# Shaping a minibinder for Immunity protein 50

A loop phenylalanine, with a glutamate as its next neighbour, marks this site on Immunity protein 50 of a polymorphic toxin system from Bacillales. The site also includes several other acidic residues and a helix bearing leucine and isoleucine.

The target sequence, possibly one domain of the protein: MQFRDLVKEVGYEISFESISEPRVDGVTLSVIVNRSENATDLLIFPHPESKVTTFQIDFPNYITYSVVYDDYTVWKDDEIYEGESFRIYKKSNYLDYVKKSFRLDQHINHYSLACFEHHIDIISTDKPIVTDITL

The starting binder, 78 residues long: MDPEVRAFLYTLVKHQAQRLAKRRMVPLSLEPSPDDPNVFEQTGYFADDPDVRVTVSMYIASDNLERIEAAARERRAQ

Co-folded model of the target and the binder:
């Protein structure tokens, strides 16, 4: 399964489980999210009656990321992205800021995970790798 | 209402309201509708227009309410 397959999905929601930043010799960021079409399942997970799909999303060669509580997010009407919960930006103020501030001239992408109570933004050079780790 | 159940419902209805409106919502209260015990009314305001109060309603099916209540009881037992 590719990240763009998740971007095309409609009516699914996600919750943030964890994010792992490499301590040494690595540049891969790993984000774990739970996905369901039933928001109640996401809220009560890991309750035994909760049914979710759990993904590990690896961002090889990530540059920077942010995790923000939903209460502090700001919706920008001049930004353009594909997807609902799993997003790829076409026009992004965050991407523009990173390009300028880090003096980057290479192709970089802005990926986003719009979760319950958290919003995760990732700037990366490579496509994410999606692994289904549902138990 | 059980405070743990109320916390679940706060999160659920706020998220739905923000998805539909594409605006950040600041919730103030949440109560079941007097007309339907499966409908929950959250009053608050959108952060970009704080002088105007809005109310958002969400239907929550009985089986989902029962599962929220069960999860709340299990968390209290732990």
């Amino acid at each position: 399964m590719q990240f763009r397959d998740l971007v095309k999905e409609v009516g699914y929601e996600i919750s943030f489980e964890s994010i792992s930043e490499p301590r040494v010799d690595g540049v891969t960021l790993s984000v774990i999210v739970n996905r369901s079409e039933n928001a109640t399942d996401l809220l009560i997970f890991p309750h035994p009656e909760s049914k979710v799909t759990t993904f590990q999303i690896d961002f090889p060669n990530y540059i920077t990321y942010s995790v923000v509580y939903d209460d502090y997010t700001v919706w920008k009407d001049d930004e353009i992205y594909e997807g609902e919960s799993f997003r790829i930006y076409k026009k992004s103020n965050y991407l523009d800021y990173v390009k300028k501030s880090f003096r980057l001239d290479q192709h970089i992408n802005h990926y986003s995970l719009a979760c319950f109570e958290h919003h995760i933004d990732i700037i990366s050079t490579d496509k994410p790798i999606v692994t289904d780790i549902t138990l | 209402m059980d405070p743990e159940v109320r916390a679940f419902l706060y999160t659920l209805v706020k998220h739905q309201a923000q998805r539909l409106a594409k605006r950040r919502m600041v919730p103030l209260s949440l109560e079941p509708s007097p007309d339907d015990p499966n409908v929950f009314e959250q009053t608050g305001y959108f952060a970009d227009d704080p002088d105007v109060r809005v109310t958002v309603s969400m239907y929550i099916a009985s089986d989902n309410l029962e599962r929220i209540e069960a999860a709340a009881r299990e968390r209290r037992a732990q």

All structures here are predicted, and every verdict on binding is computed from them rather than measured. Each variant is made from, and compared with, the best design so far, called the working design.

## The acidic residues and the binder's two helices

What happens when the binder takes H15I, Q18N and R24Y? The variant ranks about the same and is set aside. Ile15 still rests on the target's Phe116 but lacks histidine's hydrogen bond to Glu13, and the shorter Asn18 hardly reaches target Asp70. Tyr24 hydrogen-bonds to target Asp71 but gives up Tyr72. The contacts do not explain why these losses cost so little.

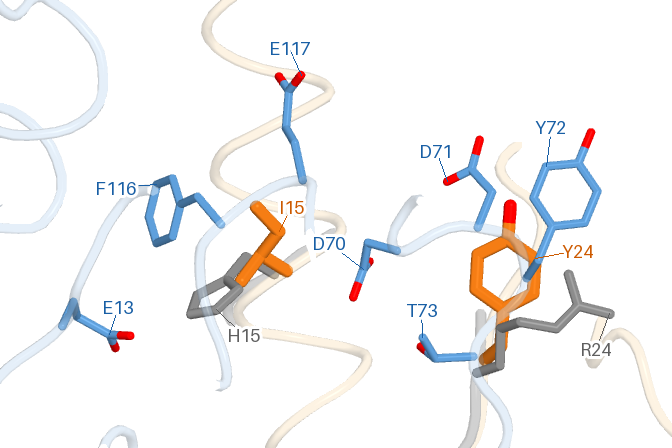
R24Y and H15I near target Glu13, Asp71, Tyr72 and Phe116, with old side chains gray, new ones orange and target residues blue. The close-ups each come from a single predicted structure, whose polar contacts are dashed; the text goes by what most predictions agree on, which may be fewer bonds.

How does H15V fare alongside I68N? The pair is expected to hurt. The model cannot place this binder reliably, so its new contacts are unknown. Valine cannot reproduce the hydrogen bond to target Glu13, and polar asparagine may be a poor replacement for isoleucine against target Thr40.

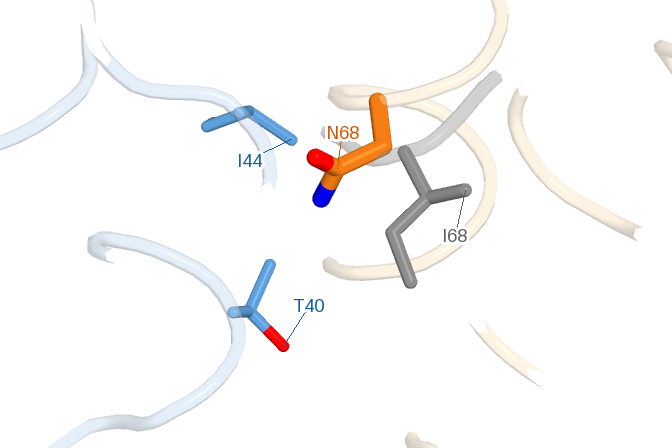
I68N beside target Thr40 and Ile44, with the variant laid onto the earlier design's pose.

What about two tryptophans, R19W and I68W? This variant ranks far worse, and its placement is uncertain. Binder Arg19 forms salt bridges with target Glu13 and Glu84, which an uncharged ring cannot do. A second large ring may also fit badly where Ile68 meets target Thr40.

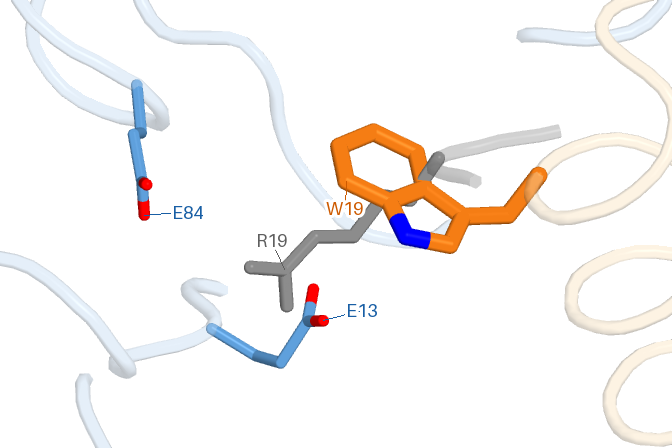
R19W with target Glu13 and Glu84.

Do K22R and R67L change the picture? The predicted effect is neutral, so the starting design stays. Arg22 lies against target Trp75, which lysine only grazes. Leu67 exchanges a salt bridge to target Asp41 and a hydrogen bond to the Glu49 backbone for packing on Ile44 and Glu49. Gains and losses may roughly cancel.

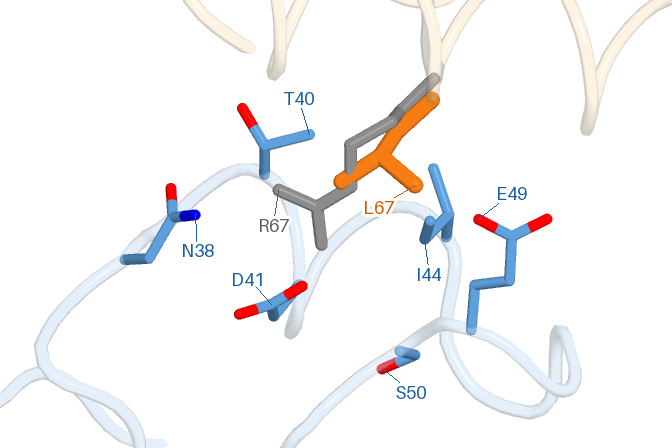
R67L among target Asp41, Ile44 and Glu49.

What follows from T11R with N64D? Together they are predicted to improve binding, and both enter the working design. Thr11 touches target Leu43, Phe116 and Glu117, hydrogen-bonding to the last. Arg11 keeps the Leu43 contact and forms a salt bridge with that glutamate. Asp64, like asparagine, hydrogen-bonds to target Asn38 and rests on Thr40, while binder Ile68 gains contact with target Leu43. The new charge pair is a plausible cause, though neither substitution is tested alone.

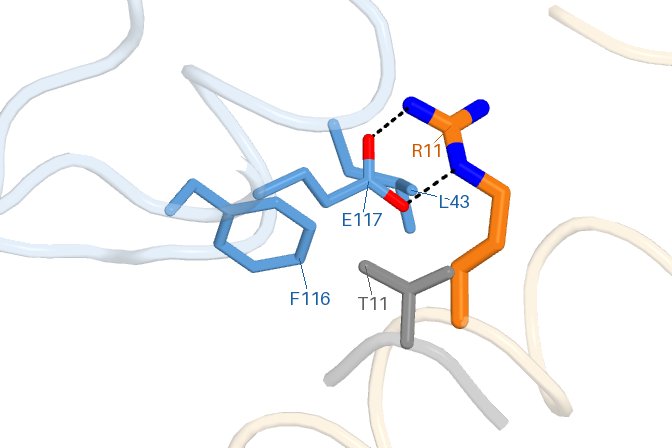
T11R with target Leu43, Phe116 and Glu117.

## The target helix and the rim of the site

How does the design respond to E4D, F8Y and K22P? Its rank is essentially unchanged, and none is kept. Binder position 4 has no lasting target contact either way. Tyr8 holds target Leu43 but loses Ile44, and Pro22 only brushes target Trp75, against which Lys22 now rests. Those contacts appear dispensable.

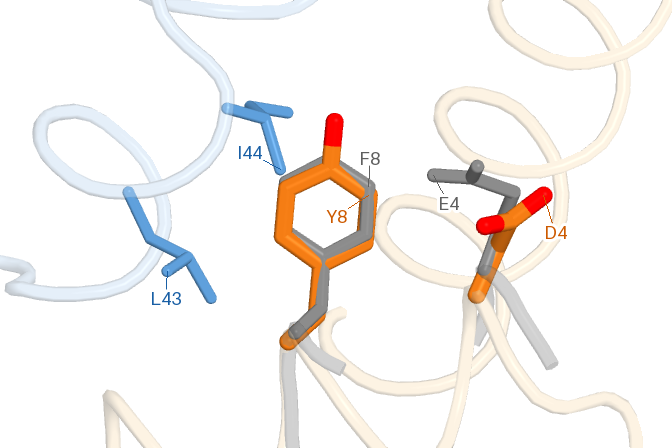
F8Y and E4D, shown with target Leu43 and Ile44.

What do R19D and A70Q do? The variant is less likely to bind, by the model. Arg19 lies against target Glu13, whereas Asp19 makes no stable contact and may be repelled by the like charge. Gln70 reaches target His47 better than alanine does, but binder Glu74 loses its packing there.

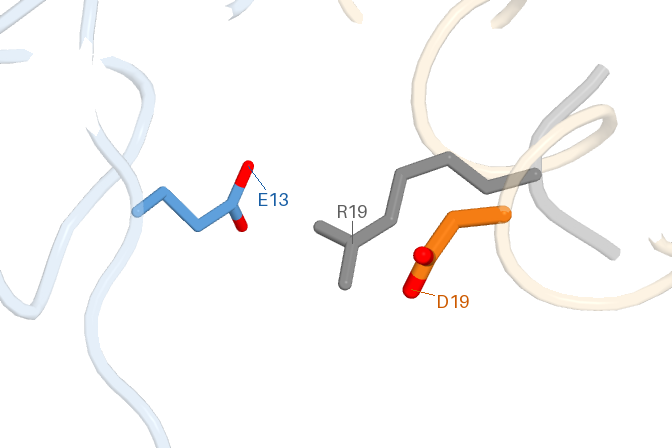
R19D beside target Glu13.

Where do K22R, R53I and A71V leave things? The ranking stays about level, and the working design stands. Arg22 meets target Trp75 as lysine does, and binder position 53 has no regular partner. Val71 occupies alanine's place against target Ile44 and His47, while binder Arg67 gains contact with that isoleucine.

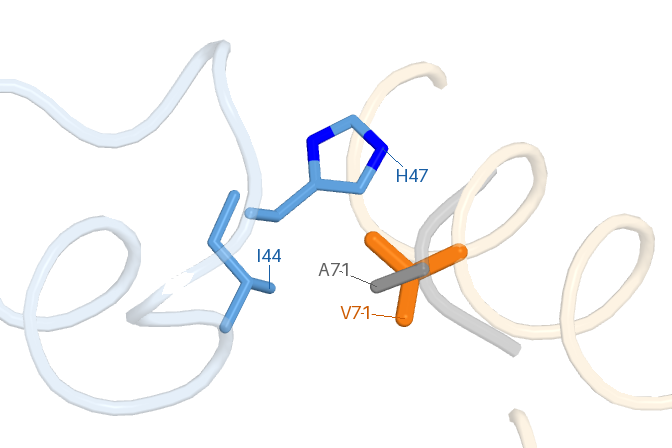
A71V against target Ile44 and His47.

What is the effect of R11H, K22V and I68F? It is predicted to be strongly negative, and no dependable pose emerges. Histidine is shorter than arginine and mostly uncharged, so it probably forfeits the salt bridge to target Glu117. Phe68 may crowd target Thr40 and Leu43, where isoleucine fits, and Val22 may fall short of target Trp75.

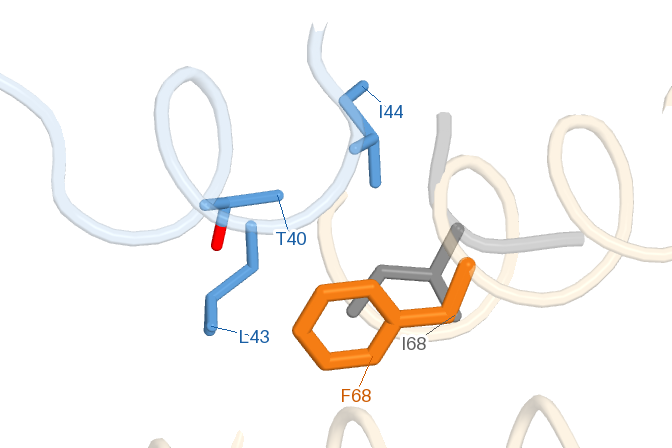
I68F with target Thr40, Leu43 and Ile44.

## The target loops around Asp71 and Glu117

How do H15M and R24D compare with the working design? They rank far worse. Met15 keeps contact with target Phe116 but loses the hydrogen bond to Glu13. Arg24 bonds to the backbone of target Asp71, whereas Asp24 sits against Val74 and Trp75 and bonds to the latter's backbone. New contacts elsewhere, including binder Arg19 with target Ser85, suggest that the binder shifts, perhaps because aspartate suits this acidic loop poorly.

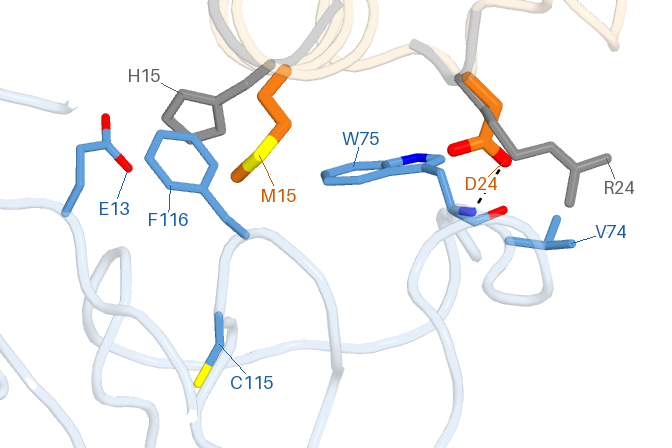
R24D and H15M near target Glu13, Val74, Trp75 and Phe116, with the old binder laid onto the new pose.

What if R11K, H15I and R67Q come together? They are expected to hurt greatly, and the model settles on no trustworthy arrangement. Gln67 cannot form a salt bridge with target Asp41, Ile15 cannot hydrogen-bond to target Glu13, and Lys11 keeps its charge but has less reach toward target Glu117. H15I also appears in an earlier neutral variant, so it cannot simply take the blame.

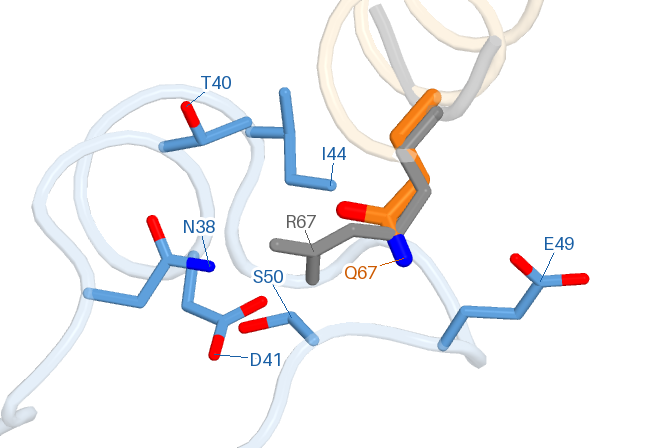
R67Q among target Asp41, Ile44 and Glu49.

Do K22G, S57T and R76A matter? Predicted binding hardly moves, and they are left behind. Gly22 gives up most of the contact with target Trp75, again suggesting that it contributes little. Binder positions 57 and 76 have no consistent target contact before or after.

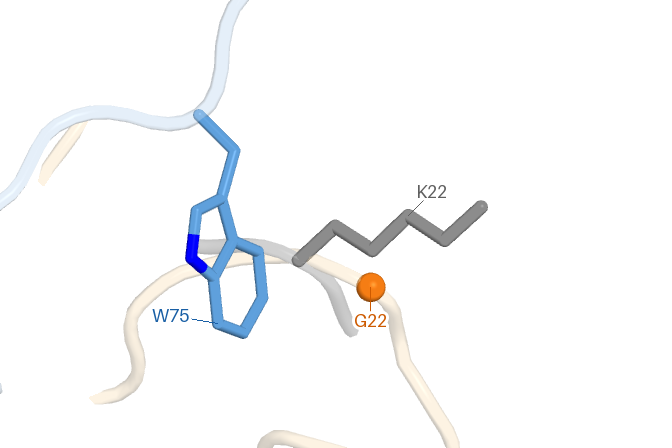
K22G next to target Trp75.

And two glutamines, R11Q and K22Q? These are predicted to impair binding. Gln11 merely skims target Leu43, Phe116 and Glu117, with no salt bridge, and Gln22 just grazes target Trp75. Since other variants loosen that tryptophan contact without penalty, the loss of Arg11 is the likelier cause.

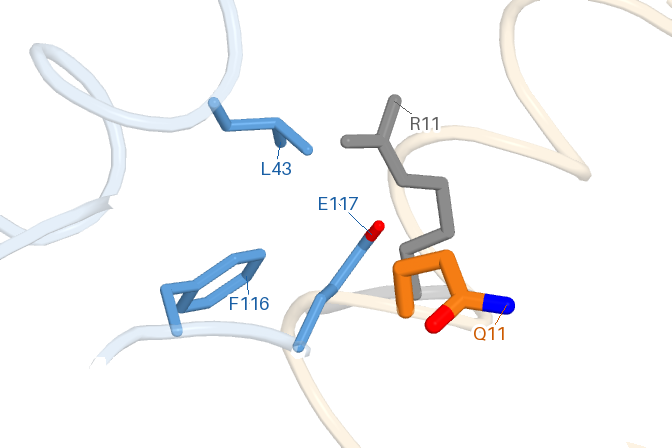
R11Q with target Leu43, Phe116 and Glu117.

## The target stretch from Asn38 to Glu49

What comes of A71F with R75M? The variant ranks worse. Phe71 touches target Ile44 and His47 as alanine does, but binder Glu74 stops packing against that histidine. Binder position 75 has no lasting contact in either form, so the ring may be too bulky for its spot.

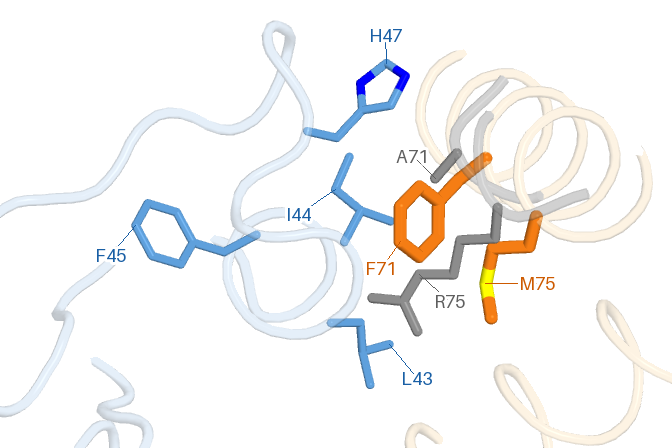
A71F and R75M, shown with target Leu43, Ile44, Phe45 and His47.

How about F8L, Q16Y and E66R? This variant is more likely to bind, by the model, and becomes the working design. Leu8 retains target Leu43 while losing Ile44. Tyr16 settles against target Ala39, whereas glutamine scarcely reaches Glu13. Arg66 replaces a glutamate that has no stable target partner and forms a salt bridge with target Glu49. Added packing and a complementary charge could both contribute.

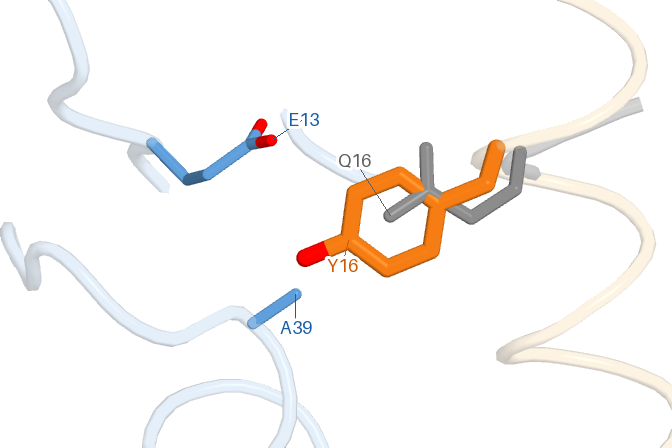
Q16Y with target Glu13 and Ala39.

What does A71V do when paired with Q42L? The predicted effect is positive, and both are carried forward. Val71 again takes alanine's place on target Ile44 and His47, and binder Arg67 again gains the Ile44 contact. Position 42, on a binder strand, has no regular target contact. Because A71V is also part of a neutral variant, the gain may depend on Leu42 or on the other substitutions present, and the contacts do not settle which.

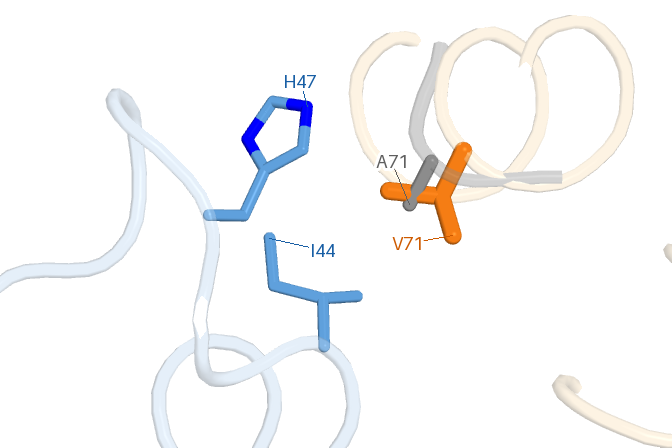
A71V beside target Ile44 and His47.

What results from K22R and D64M? The pair ranks far worse and is dropped. Arg22 gains packing on target Trp75, while Met64 stays against target Thr40 but loses the hydrogen bond to Asn38. Binder Arg67 takes over from Arg66 in the salt bridge to target Glu49, and binder Ile68 leaves target Leu43. With K22R tolerated in earlier variants, suspicion falls on the loss of a short polar side chain at position 64.

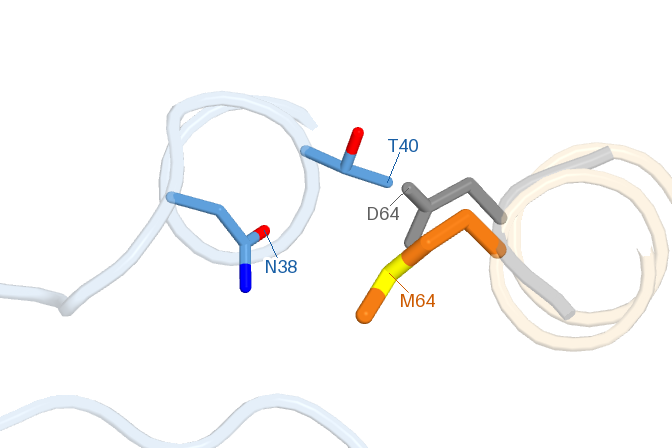
D64M with target Asn38 and Thr40.

## The whole interface

The best design overall carries F8L, T11R, Q16Y, Q42L, N64D, E66R and A71V. It ranks far better than the start, and its interface is predicted with confidence.

Its sequence: MDPEVRALLYRLVKHYAQRLAKRRMVPLSLEPSPDDPNVFELTGYFADDPDVRVTVSMYIASDDLRRIEAVARERRAQ

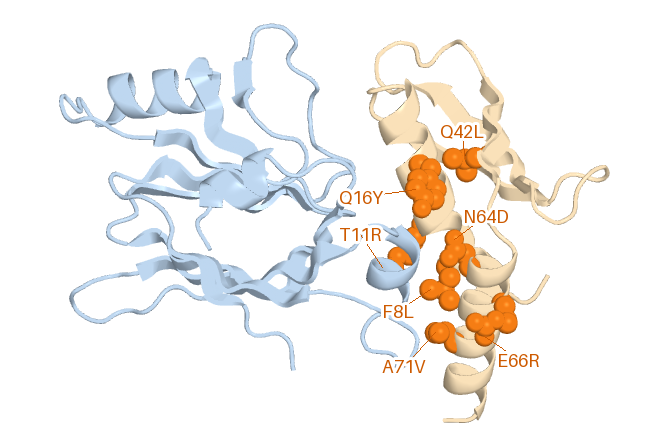
The final complex, with the target pale blue, the binder pale orange and side chains that differ from the start as orange spheres.

The predictions favor a binder that meets this target's acids with long, positive side chains. Arg11 paired with target Glu117 has the best support. Binder Lys14, Arg19, Arg66 and Arg67 pair with target Asp71, Glu13, Glu49 and Asp41 respectively, and Arg24 holds the target backbone at Asp71. Favored designs also keep His15, which touches target Phe116 while hydrogen-bonding to Glu13, and a short polar residue at position 64 for target Asn38.

Along the target helix, the predictions favor modest nonpolar side chains at binder Leu8, Leu12, Ile68 and Val71, with Tyr16 over target Ala39. Binder position 22 appears permissive. Because substitutions always come in groups, the things to avoid remain inferences: acids at binder positions 19 and 24, aromatic bulk at 68 and 71, a nonpolar residue at 64, and giving up arginine at 11.